Student: What is the starting design, and how does it sit on its target?

The target, a NIPSNAP domain-containing protein from Hyphomicrobiales: MAIFEMRTYTIRVGLLQDYLNLYHAEGHAIHCRFLGPSVAWFCSEVGELNQVIMIWRYDSHQDREERRERLYADPGWLAFIPKTRAFIERMENRIVKPAFFSPLQ

The starting minibinder, 86 residues long: SEEEFDMDMDELLEKGEEVLEELQEAFYNEEDAEDFDYAGGFALWNALSARIEEILKKNPDEEQAKAYAKLKKGYKKLVKDMQEDV

Predicted starting complex, target first:
């Protein structure tokens, strides 16, 4: 059964665009190479500010585990991670499954 | 294909420890992280660890395996810390 992972990062005030530029330049292609294309990638517009929201789809919890294991074995990904710590204040994760009527399955 | 290492096991374990310590220093002591070549360090660790494992598979040695297991445990801890948020 497919699962969706919604990751929400709160970015330090004033650094959102710098984080987006860094992720786009050095992280995004690697991330997608191992996880496939994201379902969605958003920035907060109203409400809690300075957040990015990314959504990933996996065929199962095991599929998620396997894809992430390969991602974190990649030297380029591991070289990218330390650069992000100056930007990210908080990370939140939520894993959900689609209701039977959801247009996303 | 990578250049094959021409080192004995003692030299491989010593170099593996050095590379791991450099990676750990760079990550845990942020002052040194600015210019550190993480990609090179992780690629070198991968090459050294693969060679060590190849030798241990062909010529098992309990003391060498124990020394390597300690290094590998340290490496796994580093990678885990890099992916865990607080």

Tutor: The binder lies against a helical stretch of the target. From its second helix, Tyr38 rests on target Ala79 and Pro82, and Phe42 on target Pro75 and Leu78. From its third, Val79 meets target Leu78, Met82 covers target Leu78, Ile81 and Pro82, and Gln83 touches target Tyr72. Binder Phe27, in the first helix, and Glu30, in a loop, engage target Arg85. Every structure and outcome here is computed, with no experimental check.

Student: Each trial mutates the best binder so far, the reference. What is the net effect of Phe27Asn + Phe42Arg?

Tutor: A large predicted loss, with no reliable binding pose. Phe27 lies against target Arg85, and Phe42 covers nonpolar target Pro75 and Leu78. Polar replacements plausibly suit those spots poorly, but either mutation could be responsible.

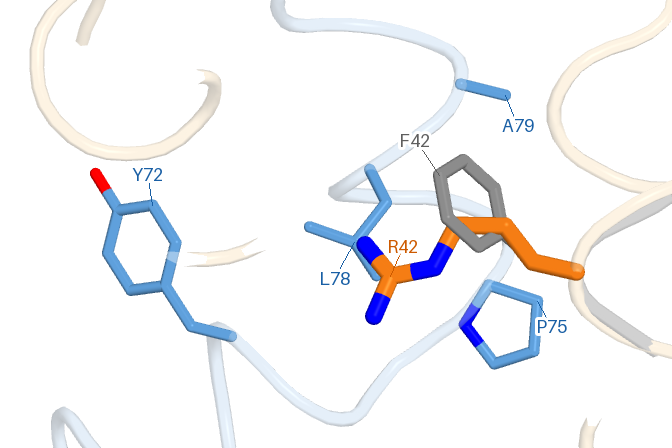
Phe42Arg, laid onto the earlier pose near target Pro75 and Leu78, with the old side chain gray, the new one orange and target residues blue. Here and below, any dashes link polar atoms that lie close in one sampled model; the text counts only contacts that most of the models share.

Student: Is the Ala39Leu variant a weaker or stronger partner?

Tutor: Much stronger, the prediction says. Ala39, in the second helix, only grazes target Pro75 and Ala79, whereas leucine settles against Pro75. The longer nonpolar side chain probably fills spare room. This variant becomes the reference.

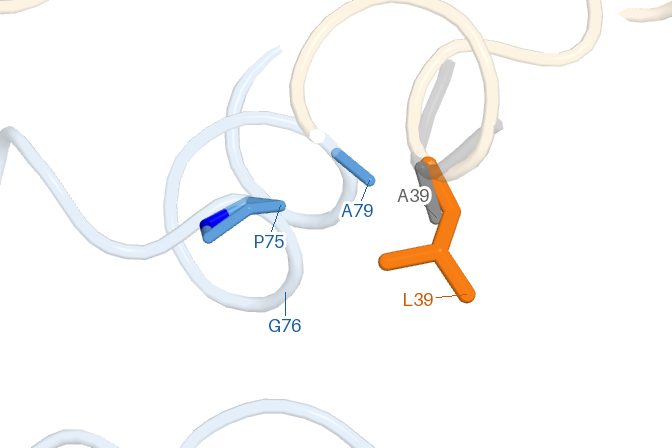
Ala39Leu beside target Pro75, Gly76 and Ala79.

Student: Is Phe42Trp + Ala43Leu deleterious?

Tutor: No, it is predicted to be about neutral, so the reference stays. Tryptophan covers target Pro75 and Leu78 as phenylalanine does, and position 43 still touches Pro75. The extra bulk finds no new partners, and binder Asn46 loses its hydrogen bond to the backbone of target Ala73.

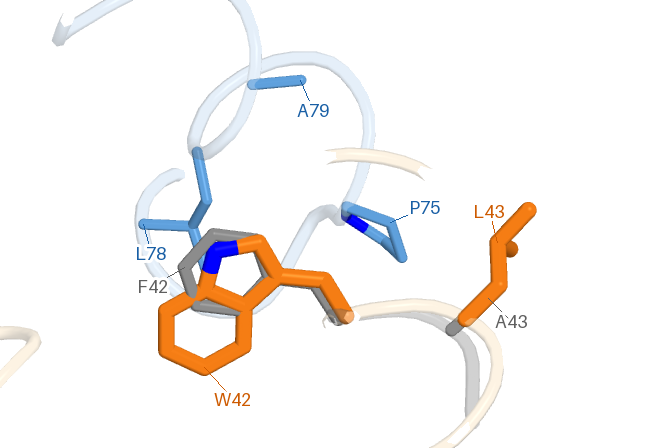
Phe42Trp + Ala43Leu near target Pro75, Leu78 and Ala79.

Student: Where does Phe42Met + Met82Phe belong: stronger, weaker or unchanged?

Tutor: Far weaker in the prediction, which finds no convincing pose. Both original residues press on target Leu78, from different helices. The replacements are still hydrophobic, so shape may matter, though this trial cannot separate the mutations.

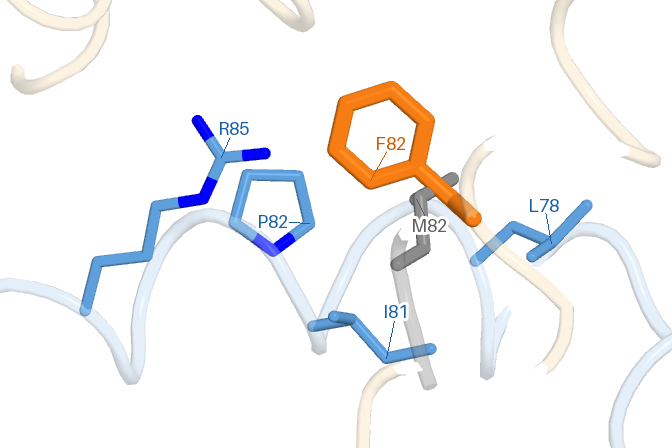
Met82Phe near target Leu78, Ile81 and Pro82.

Student: Would Val79Trp bind more weakly or more strongly than the reference?

Tutor: Much more weakly, by prediction, and its placement becomes uncertain. In the reference, binder Val79 nestles against target Tyr72 and Leu78. I infer that there is too little room for an indole ring.

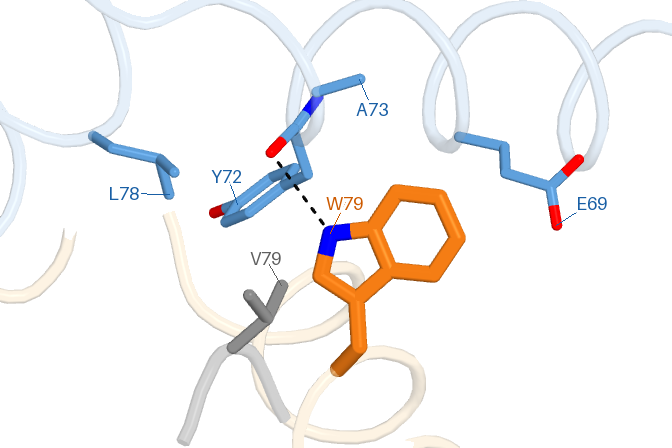
Val79Trp near target Tyr72, Ala73 and Leu78.

Student: What does Tyr38Ile + Gln83Leu do to binding overall?

Tutor: It brings a large computed loss, again without a dependable pose. The variant gives up the ring lying on target Ala79 and Pro82, and the polar side chain beside target Tyr72. Either change might matter.

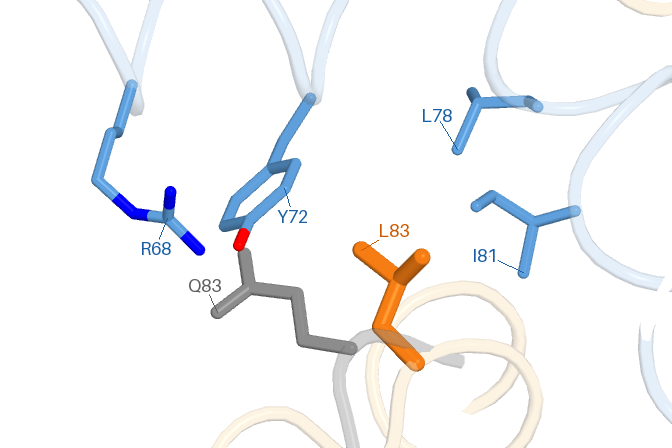
Gln83Leu near target Arg68 and Tyr72.

Student: Does Gln83Glu + Val86His make a weaker or stronger partner?

Tutor: Stronger, as modelled. Glu83 keeps the contact with target Tyr72 and adds a salt bridge to target Arg68. At the binder's tip, Val86 touches only target Ile81, but histidine nestles among target Tyr9, Trp77, Phe80, Ile81, Thr84 and Ile88. It also forms a hydrogen bond to target Tyr19 and backbone hydrogen bonds with target Arg7 and Tyr9. A polar ring seems well suited to this aromatic pocket, though the credit cannot be divided. Both mutations join the reference.

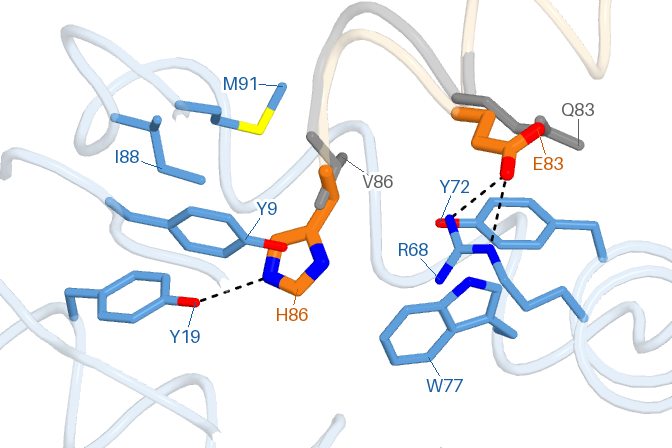
Gln83Glu + Val86His with target Arg68, Tyr72, Tyr9, Tyr19 and Trp77.

Student: Is Met82Phe harmful on its own?

Tutor: No, it is predicted to be roughly neutral and is not kept. Phenylalanine covers target Leu78, Ile81 and Pro82 as methionine does, while binder His86 slips off target Ile88. That casts suspicion on Phe42Met in the earlier pairing, although the reference has changed since.

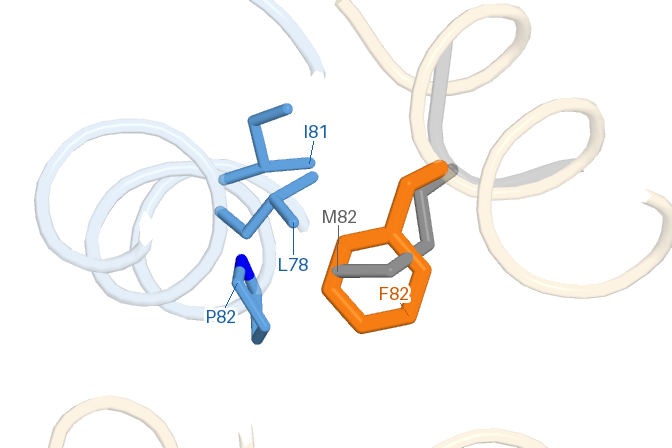
Met82Phe against target Leu78, Ile81 and Pro82.

Student: How would you classify Phe42Glu: stronger, weaker or no change?

Tutor: A far weaker binder by prediction, with no trustworthy pose. Target Pro75 and Leu78 offer a carboxylate nothing to pair with. Since the methionine and arginine variants also lose the pose while the tryptophan variant holds it, position 42 seems to favor an aromatic ring.

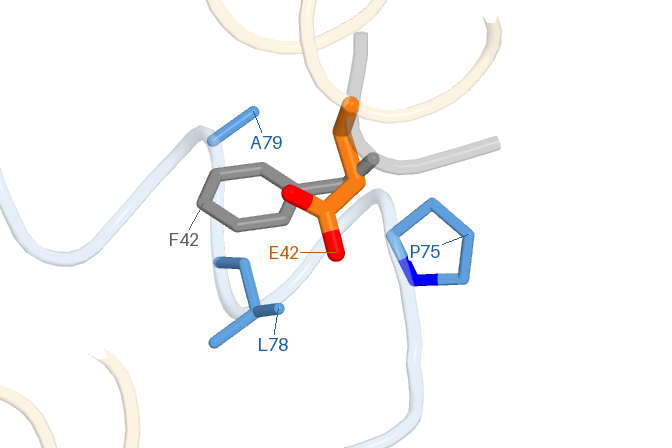
Phe42Glu near target Pro75, Leu78 and Ala79.

Student: Would Glu83Thr + Asp85His weaken or strengthen binding?

Tutor: Weaken it, the predictions suggest. Thr83 touches target Tyr72 and Ile81 but loses the salt bridge to target Arg68. Binder position 85, at the end of the third helix, trades its salt bridge with target Arg85 for contact with target Met91. Binder His86 also lets go of target Tyr9 and Tyr19, so several losses could contribute.

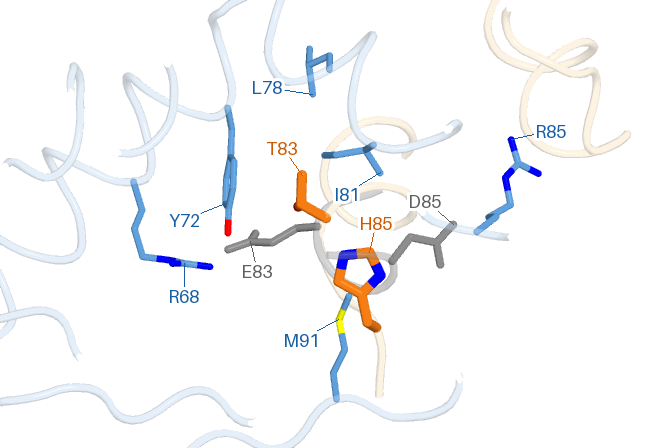
Glu83Thr + Asp85His with target Arg68, Tyr72, Arg85 and Met91.

Student: What is the net result of Ala43Pro + Asp85Ala?

Tutor: A large predicted loss. Pro43 still touches target Pro75, but proline tends to distort a helix, which may be why binder Asn46 loses its bond to target Ala73. Binder Ala85 gives up the salt bridge and merely brushes target Ile81, Thr84, Ile88 and Met91. Neither mutation can be blamed alone.

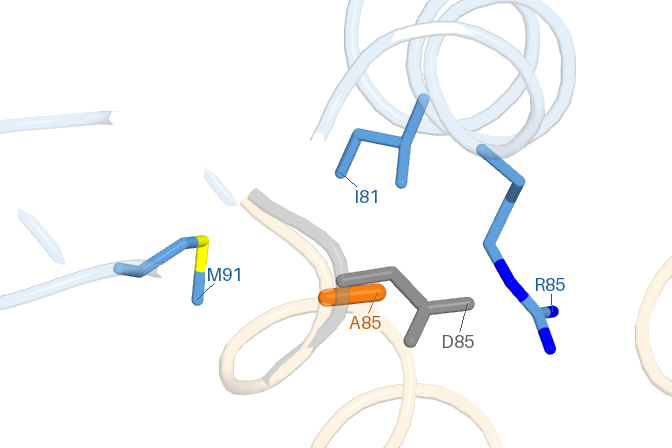
Asp85Ala near target Ile81, Arg85 and Met91.

Student: Is the Val79Ile variant a stronger partner or a weaker one?

Tutor: Apparently neither, in the prediction, so valine stays. Isoleucine meets the same target Tyr72 and Leu78, though binder His86 loses touch with target Ile88. The site seems to have room for an extra methylene, unlike the bulk of tryptophan.

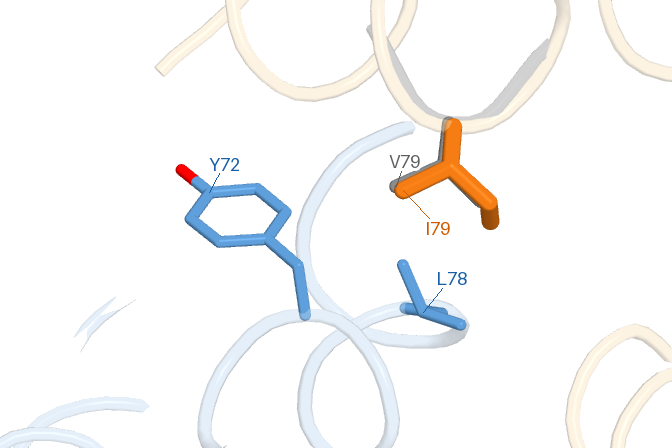
Val79Ile against target Tyr72 and Leu78.

Student: Is Phe27Glu deleterious?

Tutor: Yes, it is predicted to be. Glutamate makes a salt bridge with target Arg85, but the ring's packing and the backbone hydrogen bond to that arginine go, as does binder Glu30's packing there. Farther off, binder His86 exchanges its hydrogen bonds with target Tyr9 and Tyr19 for a backbone one with target Tyr72. An exposed charge pair may be worth less than what it displaces.

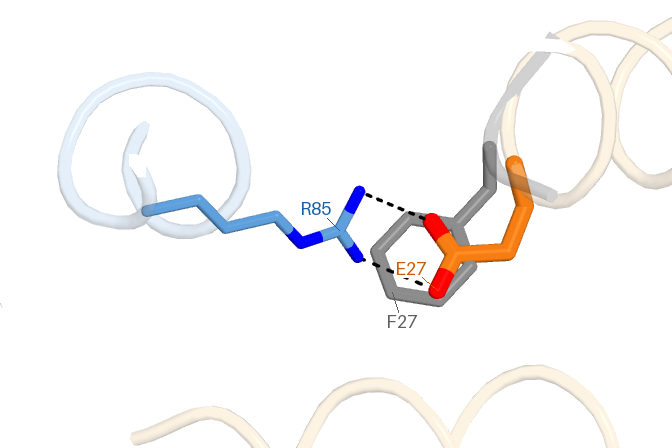
Phe27Glu beside target Arg85.

Student: Which bin does Asn46His fall into: stronger, weaker or unchanged?

Tutor: Weaker, as computed. Asn46, in the second helix, hydrogen-bonds to the backbone of target Ala73, while histidine simply leans on target Ala73 and Pro75. The small amide probably fits that backbone better. Still, the Phe42Trp + Ala43Leu variant loses this bond at no net cost, so it may not be the whole explanation.

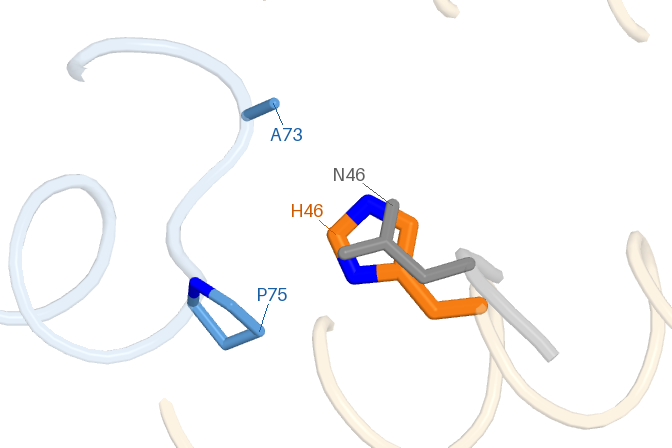
Asn46His beside target Ala73 and Pro75.

Student: Would Tyr38His bind more weakly than the reference, or more strongly?

Tutor: Far more weakly, according to the prediction. Histidine still lies on target Ala79 and Pro82, and the only loss elsewhere is binder His86's contact with target Ile88, which neutral variants lose too. The contacts don't explain the drop. Perhaps a smaller, more polar ring covers this nonpolar patch less well.

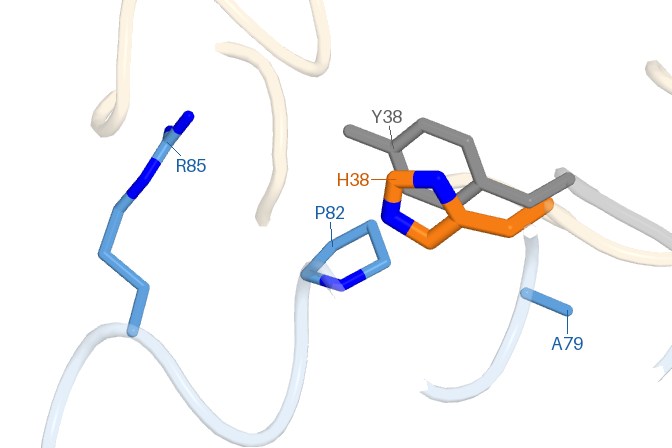
Tyr38His near target Ala79, Pro82 and Arg85.

Student: What is the overall effect of Met82Ile + Glu83Gly?

Tutor: A net loss is predicted. Ile82 keeps target Leu78 and Ile81 but misses target Pro82, which binder Phe27 now touches. Gly83 hardly reaches target Arg68 or Tyr72 and may loosen the helix. Binder Asp85 also loses its salt bridge, and binder His86 its hydrogen bonds with target Tyr9 and Tyr19. The blame cannot be assigned to one mutation.

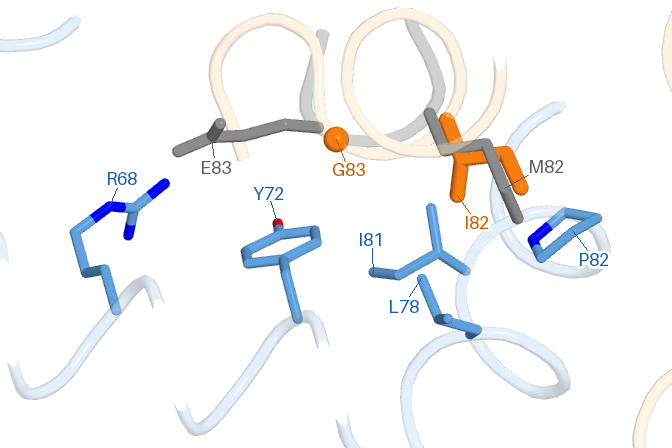
Met82Ile + Glu83Gly with target Arg68, Tyr72, Leu78, Ile81 and Pro82.

Student: Is the Asp85Val variant a weaker or stronger partner?

Tutor: Stronger, it appears from the prediction, and it becomes the reference. Valine replaces the salt bridge with packing against target Ile81 and Arg85. Binder His86 gains packing on target Tyr19 and a backbone hydrogen bond with target Tyr72, while losing the one with target Arg7. A compact nonpolar side chain may help seat the tip. Losing this salt bridge therefore seems unlikely to explain, by itself, the earlier histidine and alanine results.

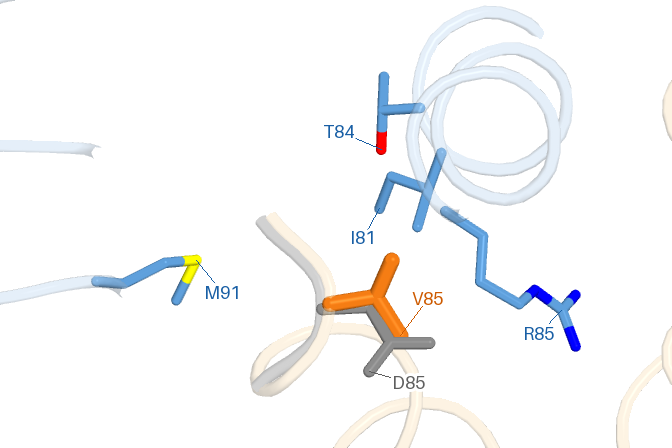
Asp85Val near target Ile81, Thr84, Arg85 and Met91.

Student: Which design is best overall?

Tutor: The one carrying Ala39Leu + Gln83Glu + Asp85Val + Val86His. It is predicted to bind far better than the start, with a confidently modelled interface.

Its sequence: SEEEFDMDMDELLEKGEEVLEELQEAFYNEEDAEDFDYLGGFALWNALSARIEEILKKNPDEEQAKAYAKLKKGYKKLVKDMEEVH

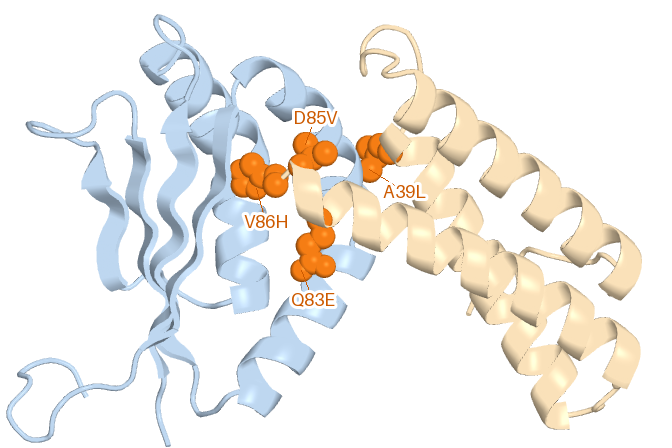
The final complex, with the target pale blue, the binder pale orange and side chains that differ from the start as orange spheres.

Student: So what does this target want from a binder?

Tutor: The predictions favor close nonpolar coverage of target Pro75, Leu78, Ala79, Ile81 and Pro82. On the binder, that means tyrosine at 38, leucine at 39, an aromatic ring at 42, valine or isoleucine at 79, methionine or phenylalanine at 82, and valine at 85. Around that core, they favor binder Phe27 against target Arg85 and binder Asn46 at the backbone of target Ala73. They also favor, as a pair, binder Glu83 beside target Arg68 and binder His86 in the pocket lined by target Tyr9, Tyr19, Trp77 and Phe80.

They argue against charge at binder position 42, tryptophan at 79, histidine at 38 or 46, and glutamate at 27. Proline at 43 and glycine at 83 are suspect too, though each appears only alongside another mutation. Around target Arg85, the predictions prefer well-fitted packing to an extra salt bridge.